Mutating a minibinder against a Chryseobacterium nucleotidyltransferase family protein

The starting design was a 72-residue helical minibinder, modelled against a nucleotidyltransferase family protein from Chryseobacterium. All structures and outcomes described here were computed, and none was measured in an experiment.

Target sequence: MKRYGEVWPEFRIRYGLDILEKLKKKVIVSGGWAWHFMSKAGHTEYKHAHDHKDIDVFVKKENVAEVLIILQQEGFQKVWTRYDHLPGEENFRRYEKTVEMENAKFHRITIDFFEKNDLETIETNGFTVVKPQLLLSFYRNIHSSDKCWAVIAAKDLLEKGIDPVGHPELNEIPK

Starting binder: SAQDREYMKFIKESLPRIGKPASPEIAQKVRDLVAELLARGKPVKIILQFVYQVVPAVGGGPFTPEEREVMR

This is the structural model for those sequences.
């Protein structure tokens, strides 16, 4: 399983950007890509807030059909999760696509989206992203050692105005 | 296969539920995409998964628990 802080190849990051451009006016970006659009630090995977592994978005109910059309056109397929069985959890969906990139290497691209109205947002770099304080609250609710570094980086940005340029000493996984 | 025939029946029964939704242009885009996928020979299960997800979003109403069981 991929840990936070791993470096992703630039062509995989570019593929994620290409998909987000197609979704641009229809989604609210969250997760590591939200930090990507708010940060001046660039694309390094050693910035714990900049994990580009998954694309995490919120979608207003009125935009769900258009997002589903785009995902289908791009060859993404719905992946079953435990949330598809839980009452009241039908607003979460996972889509995946396996893409052959450079030298016959295959990458699994995951898009997670939640239907959500009335979410607080900002506009940055041409994208609508989750308001930073709300994004931090999402990270604070994570109990995984994989995500503790993202909380530190997010707090530095929000509380001190320090762009999360990465902390090499934080790439180690706490025991 | 018998499974594919059941999936096709569900697709055919679900598309007319997209009557006069709030966004008729999007509803027509859904119908056109389903027709395109069928014409291109895409796996019926993949088309079913798309229909299951999109029909409620274009005014077709929620699927009943019994209908959801068929789509699994």
């Amino acid at each position: 399983m991929k840990r936070y802080g791993e470096v992703w190849p630039e062509f995989r990051i570019r593929y994620g950007l290409d998909i987000l451009e197609k979704l641009k006016k229809k989604v609210i970006v969250s997760g590591g890509w939200a930090w990507h659009f708010m940060s001046k630090a660039g694309h390094t995977e050693y910035k714990h807030a900049h994990d580009h592994k998954d694309i995490d978005v919120f979608v207003k109910k009125e935009n769900v059909a258009e997002v589903l059309i785009i995902l289908q056109q791009e060859g993404f397929q719905k992946v079953w999760t435990r949330y598809d069985h839980l009452p009241g959890e039908e607003n979460f969906r996972r889509y995946e696509k396996t893409v052959e990139m450079e030298n016959a290497k295959f990458h699994r691209i995951t898009i997670d989206f939640f239907e959500k109205n009335d979410l607080e947002t900002i506009e940055t770099n041409g994208f609508t992203v989750v308001k930073p304080q709300l994004l931090l609250s999402f990270y604070r609710n994570i109990h995984s050692s994989d995500k503790c570094w993202a909380v530190i980086a997010a707090k530095d940005l929000l509380e001190k105005g320090i762009d999360p340029v990465g902390h090499p000493e934080l790439n180690e996984i706490p025991k | 296969s018998a499974q594919d025939r059941e999936y096709m029946k569900f697709i055919k029964e679900s598309l007319p539920r997209i009557g006069k939704p709030a966004s008729p242009e999007i509803a027509q885009k859904v119908r056109d995409l389903v027709a395109e996928l069928l014409a291109r020979g895409k796996p019926v299960k993949i088309i079913l998964q798309f229909v299951y997800q999109v029909v409620p979003a274009v005014g077709g109403g929620p699927f009943t628990p019994e209908e959801r069981e068929v789509m699994r």

Binder helices 2 and 3 lay against a helical patch of the target. From helix 2, I26, V30, L33 and L37 covered target E66, I69, Q72 and Q73. From helix 3, F50, V54 and A57 covered target V64, A65, L68, I69 and Q72, while binder I46 met target Q77. Binder Q53 rested on target L68 and K78 and hydrogen bonded to target R93. Near the C-terminus, binder R68 formed a salt bridge with target E90, and binder R72 hydrogen bonded to target H85.

1. Q53I made predicted affinity far lower than that of the starting design. The model could not place this helix 3 variant reliably, so there were no new contacts to inspect. Isoleucine cannot reproduce glutamine's side-chain hydrogen bond to target R93, and its shorter, branched shape may also have fitted poorly beside target L68 and K78.

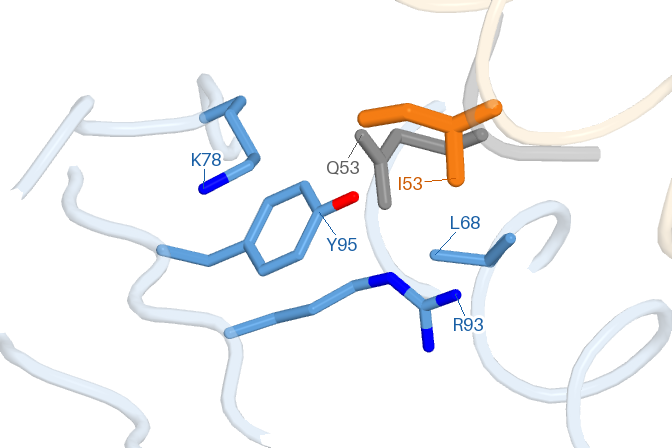
Q53I is shown with target L68, K78, R93 and Y95, with the old side chain in gray, the new one in orange and target residues in blue. In every panel, a dashed line is a polar contact in that particular model; the text goes by what most predictions agree on, which may be fewer bonds.

2. K29E/F50Y/V54T underperformed the parent sequence in silico and gave no dependable binding pose. Binder K29 had only grazed target I69, whereas F50 and V54 had both pressed against target L68. Adding hydroxyl groups over that nonpolar surface was plausibly costly, but the effects of the three mutations could not be separated.

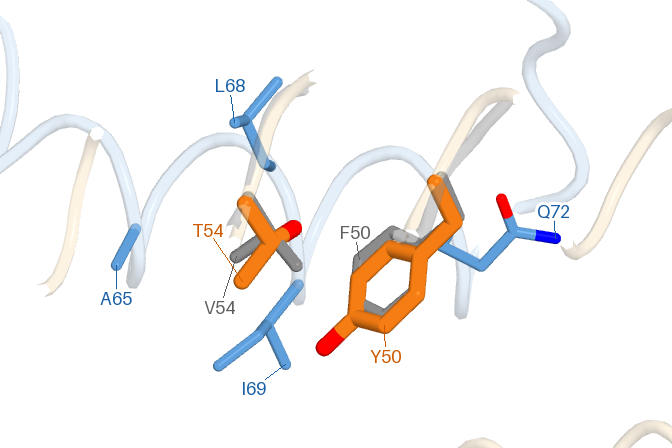
F50Y and V54T are overlaid on the parent's pose, beside target A65, L68, I69 and Q72.

3. With K9R/S14A/P21A, predicted affinity was higher, and this variant became the parent sequence. None of these helix 1 positions held a steady contact with the target before or after, so the interface offered no explanation. Alanine favors helices more than serine or proline does and may have steadied the binder's fold, though no single mutation could be credited.

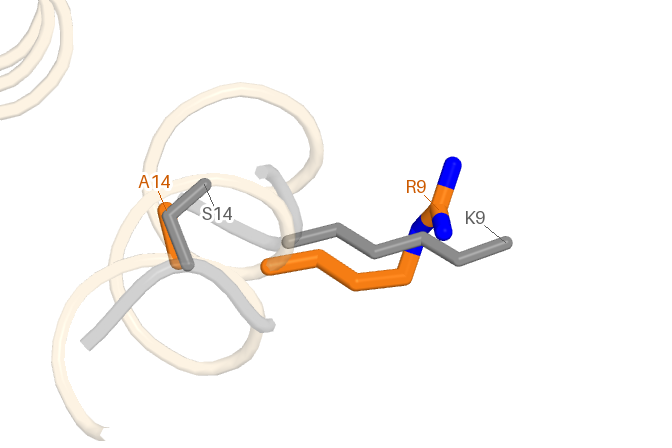
K9R and S14A are shown, with no target residue near enough to draw.

4. L33F left predicted affinity about the same and was not kept. On helix 2, phenylalanine covered target I69, Q72 and Q73 just as leucine had. A backbone hydrogen bond appeared between binder Q53 and target R93, while binder V30 lost target I69 and binder A57 lost target A65. The site seemed to accept a larger hydrophobic group without profiting from it.

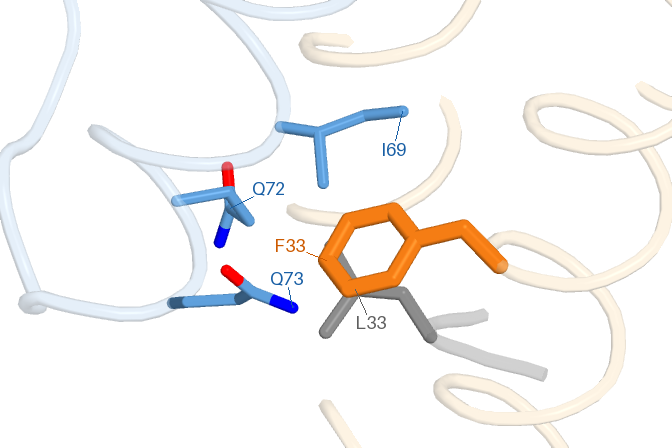
L33F is shown with target I69, Q72 and Q73.

5. A57W underperformed the parent sequence by a wide margin in silico. The helix 3 alanine had sat against target V64 and A65, but tryptophan found no lasting contact, suggesting that a spot suited to a methyl group could not house an indole. New contacts elsewhere, from binder Q53 to target R93 and Y95 and from binder R68 to target H85, did not compensate.

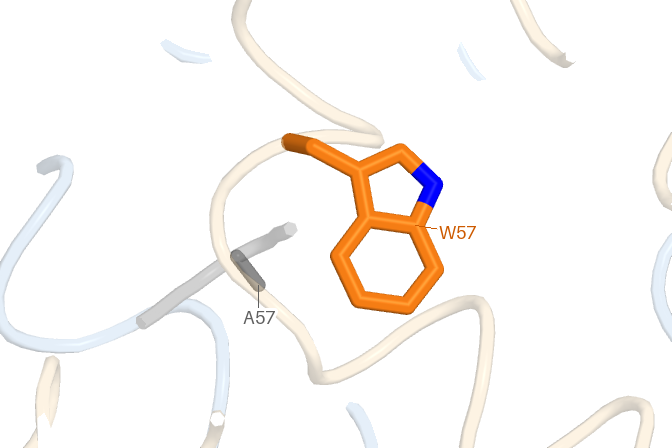
A57W is shown with the old binder overlaid on the new pose and no target residue within drawing range.

6. F10E outperformed the parent sequence in silico and was carried forward. Neither residue at this helix 1 position engaged the target steadily, so the effect was presumably indirect. Elsewhere, binder I26 reached target I69, binder Q53 reached target Y95, and binder M71 gained a backbone hydrogen bond with target W80, while binder V54 lost target A65. How the glutamate might have caused these changes was unclear.

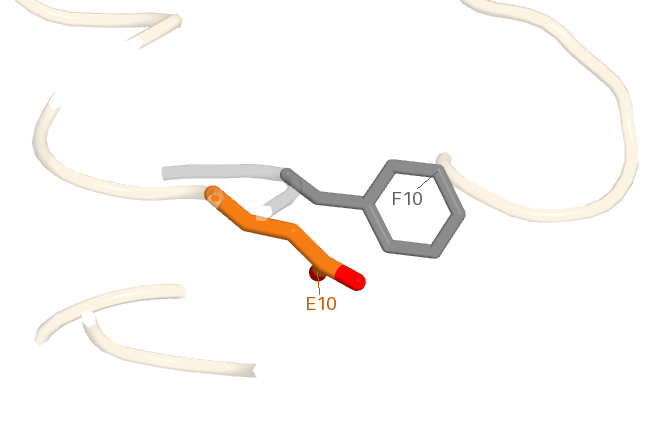
F10E is shown, with no target residue close enough to include.

7. Predicted affinity was much lower for V30M/R68F/M71W. On helix 2, methionine kept valine's contact with target I69. On helix 4, R68 had only brushed target W80 and D84, whereas phenylalanine lay against target W80, H85, L86 and P87. Binder W71 spread over target K78, W80, D84 and P87 but lacked M71's backbone hydrogen bond with W80. That loss, the removal of a charge or crowding at position 30 could each have mattered. A broader aromatic footprint was not enough to improve the prediction.

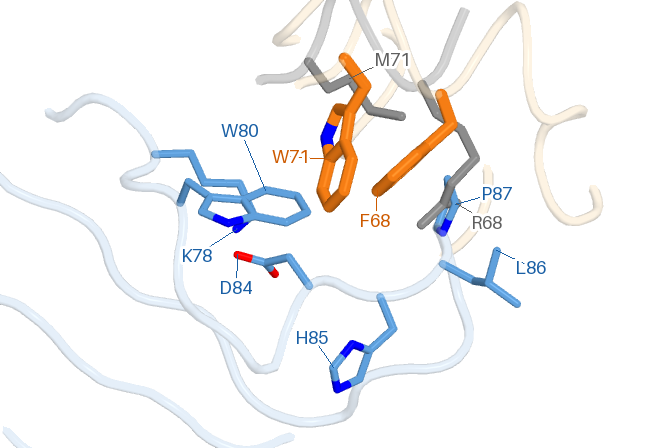
M71W and R68F are shown with target K78, W80, D84, H85, L86 and P87.

8. G19A performed on a par with the parent sequence in silico and was dropped. This helix 1 position had no stable target contact with either residue. Binder R68 gained a salt bridge with target E90 as binder M71 lost its backbone hydrogen bond with target W80, and these changes may have offset each other.

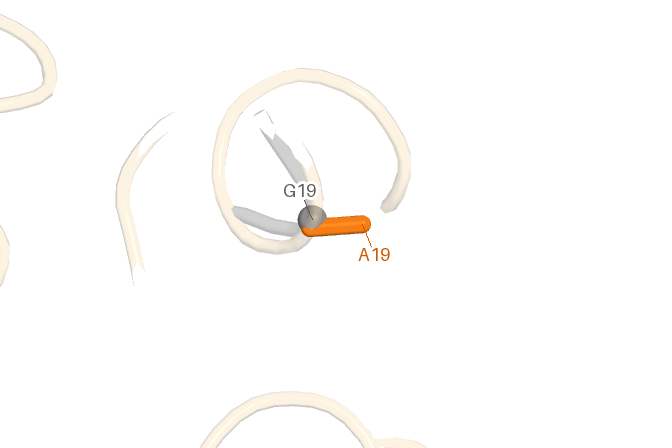
G19A is shown, with no target residue in drawing range.

9. R40Q made no appreciable difference to predicted affinity, so arginine stayed. Neither side chain at this helix 2 position touched the target consistently, which probably explains why removing the charge mattered so little.

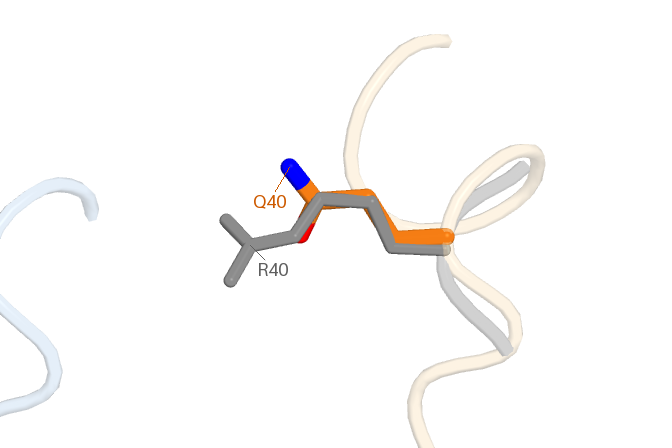
R40Q is shown, with no target residue near enough to appear.

10. For R72Q, predicted affinity was essentially unchanged, and the parent sequence was retained. The binder's last residue leaned on target W80 as either arginine or glutamine, so that contact apparently needed no positive charge. Binder R68 also settled against target W80, while binder M71 lost its backbone hydrogen bond there.

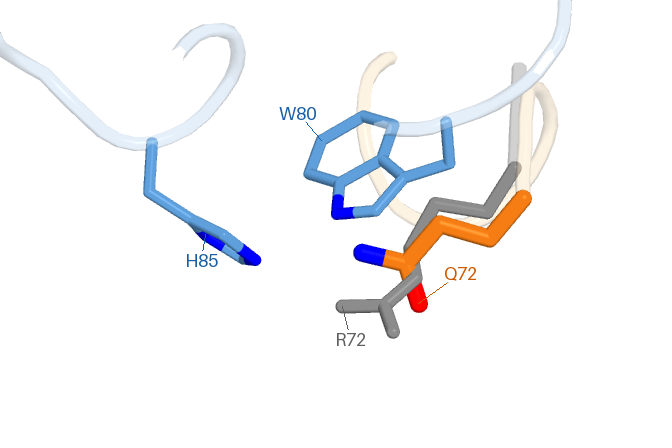
R72Q is shown with target W80 and H85.

11. I46V roughly matched the parent sequence in silico and was not adopted. The helix 3 isoleucine had rested on target Q77, whereas the shorter valine only skimmed target Q72 and Q77. This contact with a polar loop residue seemed to contribute little.

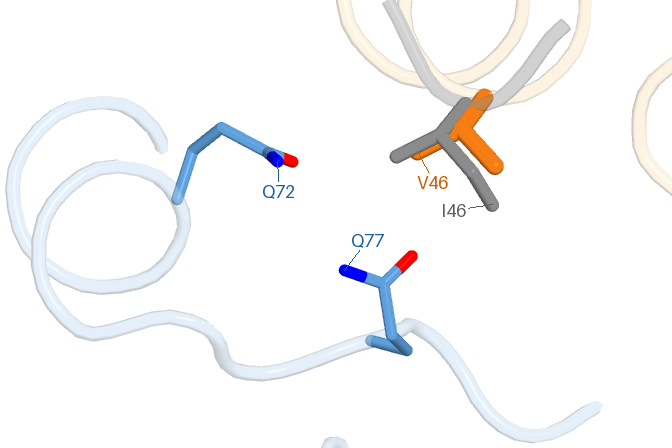
I46V is shown with target Q72 and Q77.

12. V58Y sharply lowered predicted affinity. The helix 3 valine had scarcely reached target A65, while tyrosine hydrogen bonded to the backbone of target K61 and A65. The binder shifted, however, and its I26, L33 and A57 lost target I69, Q73 and A65, respectively. Accommodating the ring probably cost more in packing than the new hydrogen bonds returned, including a backbone bond between binder Q53 and target R93.

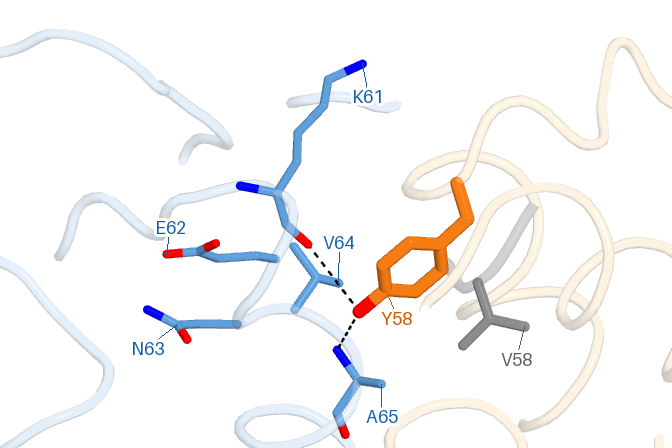
V58Y is shown with target K61, E62, N63, V64 and A65.

13. P56D gave higher predicted affinity and became part of the parent sequence. Proline had made only glancing contact with target K61, whereas aspartate formed a salt bridge with R93 on a target strand. That charge pairing likely helped, and removing a proline from helix 3 may have contributed too. The gain came although binder I26, A57 and M71 lost packing against target I69, A65 and W80, respectively.

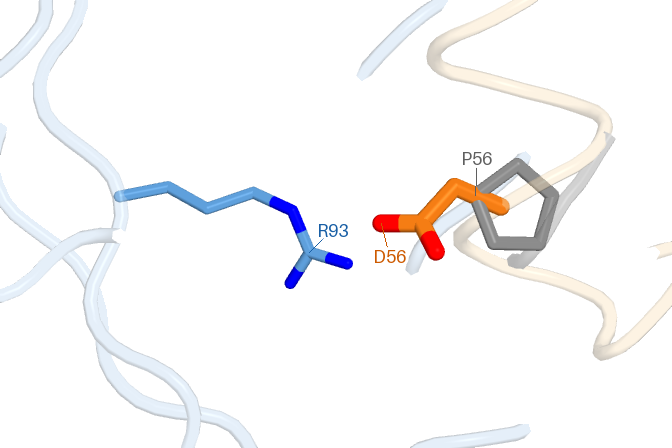
P56D is shown with target R93.

14. V30A/R40A/F50L heavily underperformed the parent sequence in silico. Binder A30 hardly reached target I69, which valine had covered, and A40 lost arginine's faint contact with target Q73. Binder L50 kept target Q72 and added a backbone hydrogen bond there, but gave up target L68 and I69. Neighboring contacts rearranged, with binder V54 moving from target L68 to I69 and binder L37 losing target Q72. Thinner coverage of the hydrophobic patch was the likeliest cause, although none of these mutations was tested alone.

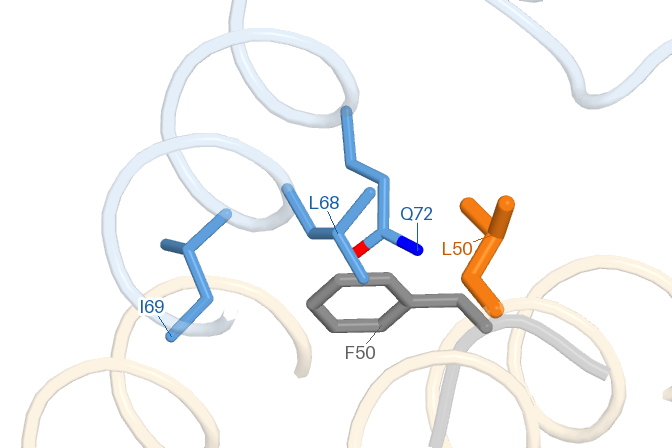
F50L is shown with target L68, I69 and Q72.

15. K29L/L37Q/F50W had far lower predicted affinity. Binder position 29 traded a salt bridge with target E66 for packing on target I69, and binder Q37 kept contact with target Q72 while adding a hydrogen bond. Binder W50 touched target I69 and Q72 but missed L68, and binder M71 lost its backbone hydrogen bond with target W80. The lost charge pair and a poorer ring fit were both plausible causes that this variant could not distinguish.

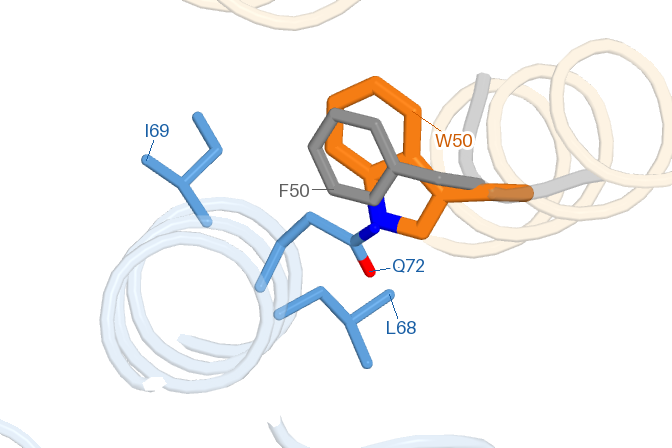
F50W is shown with target L68, I69 and Q72.

The best design overall was variant 13, which carried K9R/F10E/S14A/P21A/P56D and far outperformed the starting design in silico, with a confidently modelled interface.

Final binder: SAQDREYMREIKEALPRIGKAASPEIAQKVRDLVAELLARGKPVKIILQFVYQVVDAVGGGPFTPEEREVMR

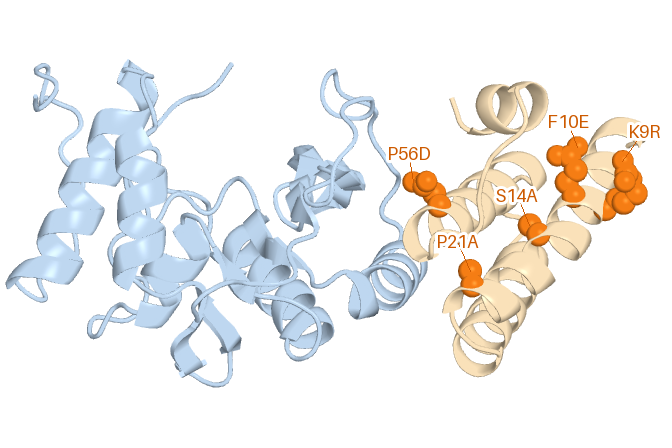
The whole final complex is shown with the target in pale blue, the binder in pale orange and side chains that differ from the start as orange spheres.

The predictions favored a binder that covered target L68, I69 and Q72 with well-fitted hydrophobic side chains, here V30, L33, L37, F50 and V54. Binder position 33 also tolerated phenylalanine. Every variant that replaced F50 underperformed, though always with other mutations present. Around this patch, the favored design placed polar partners: binder D56 against target R93, binder K29 against target E66, and binder Q53 on target K78 and Y95, with a hydrogen bond to the tyrosine. Binder M71 added a backbone hydrogen bond with target W80.

The predictions also favored a small residue at binder position 57, beside target V64, and the helix 1 mutations R9, E10, A14 and A21 away from the interface. They argued against isoleucine at binder position 53, bulky aromatics at 57 or 58, and combinations that shrank the hydrophobic face or made it more polar.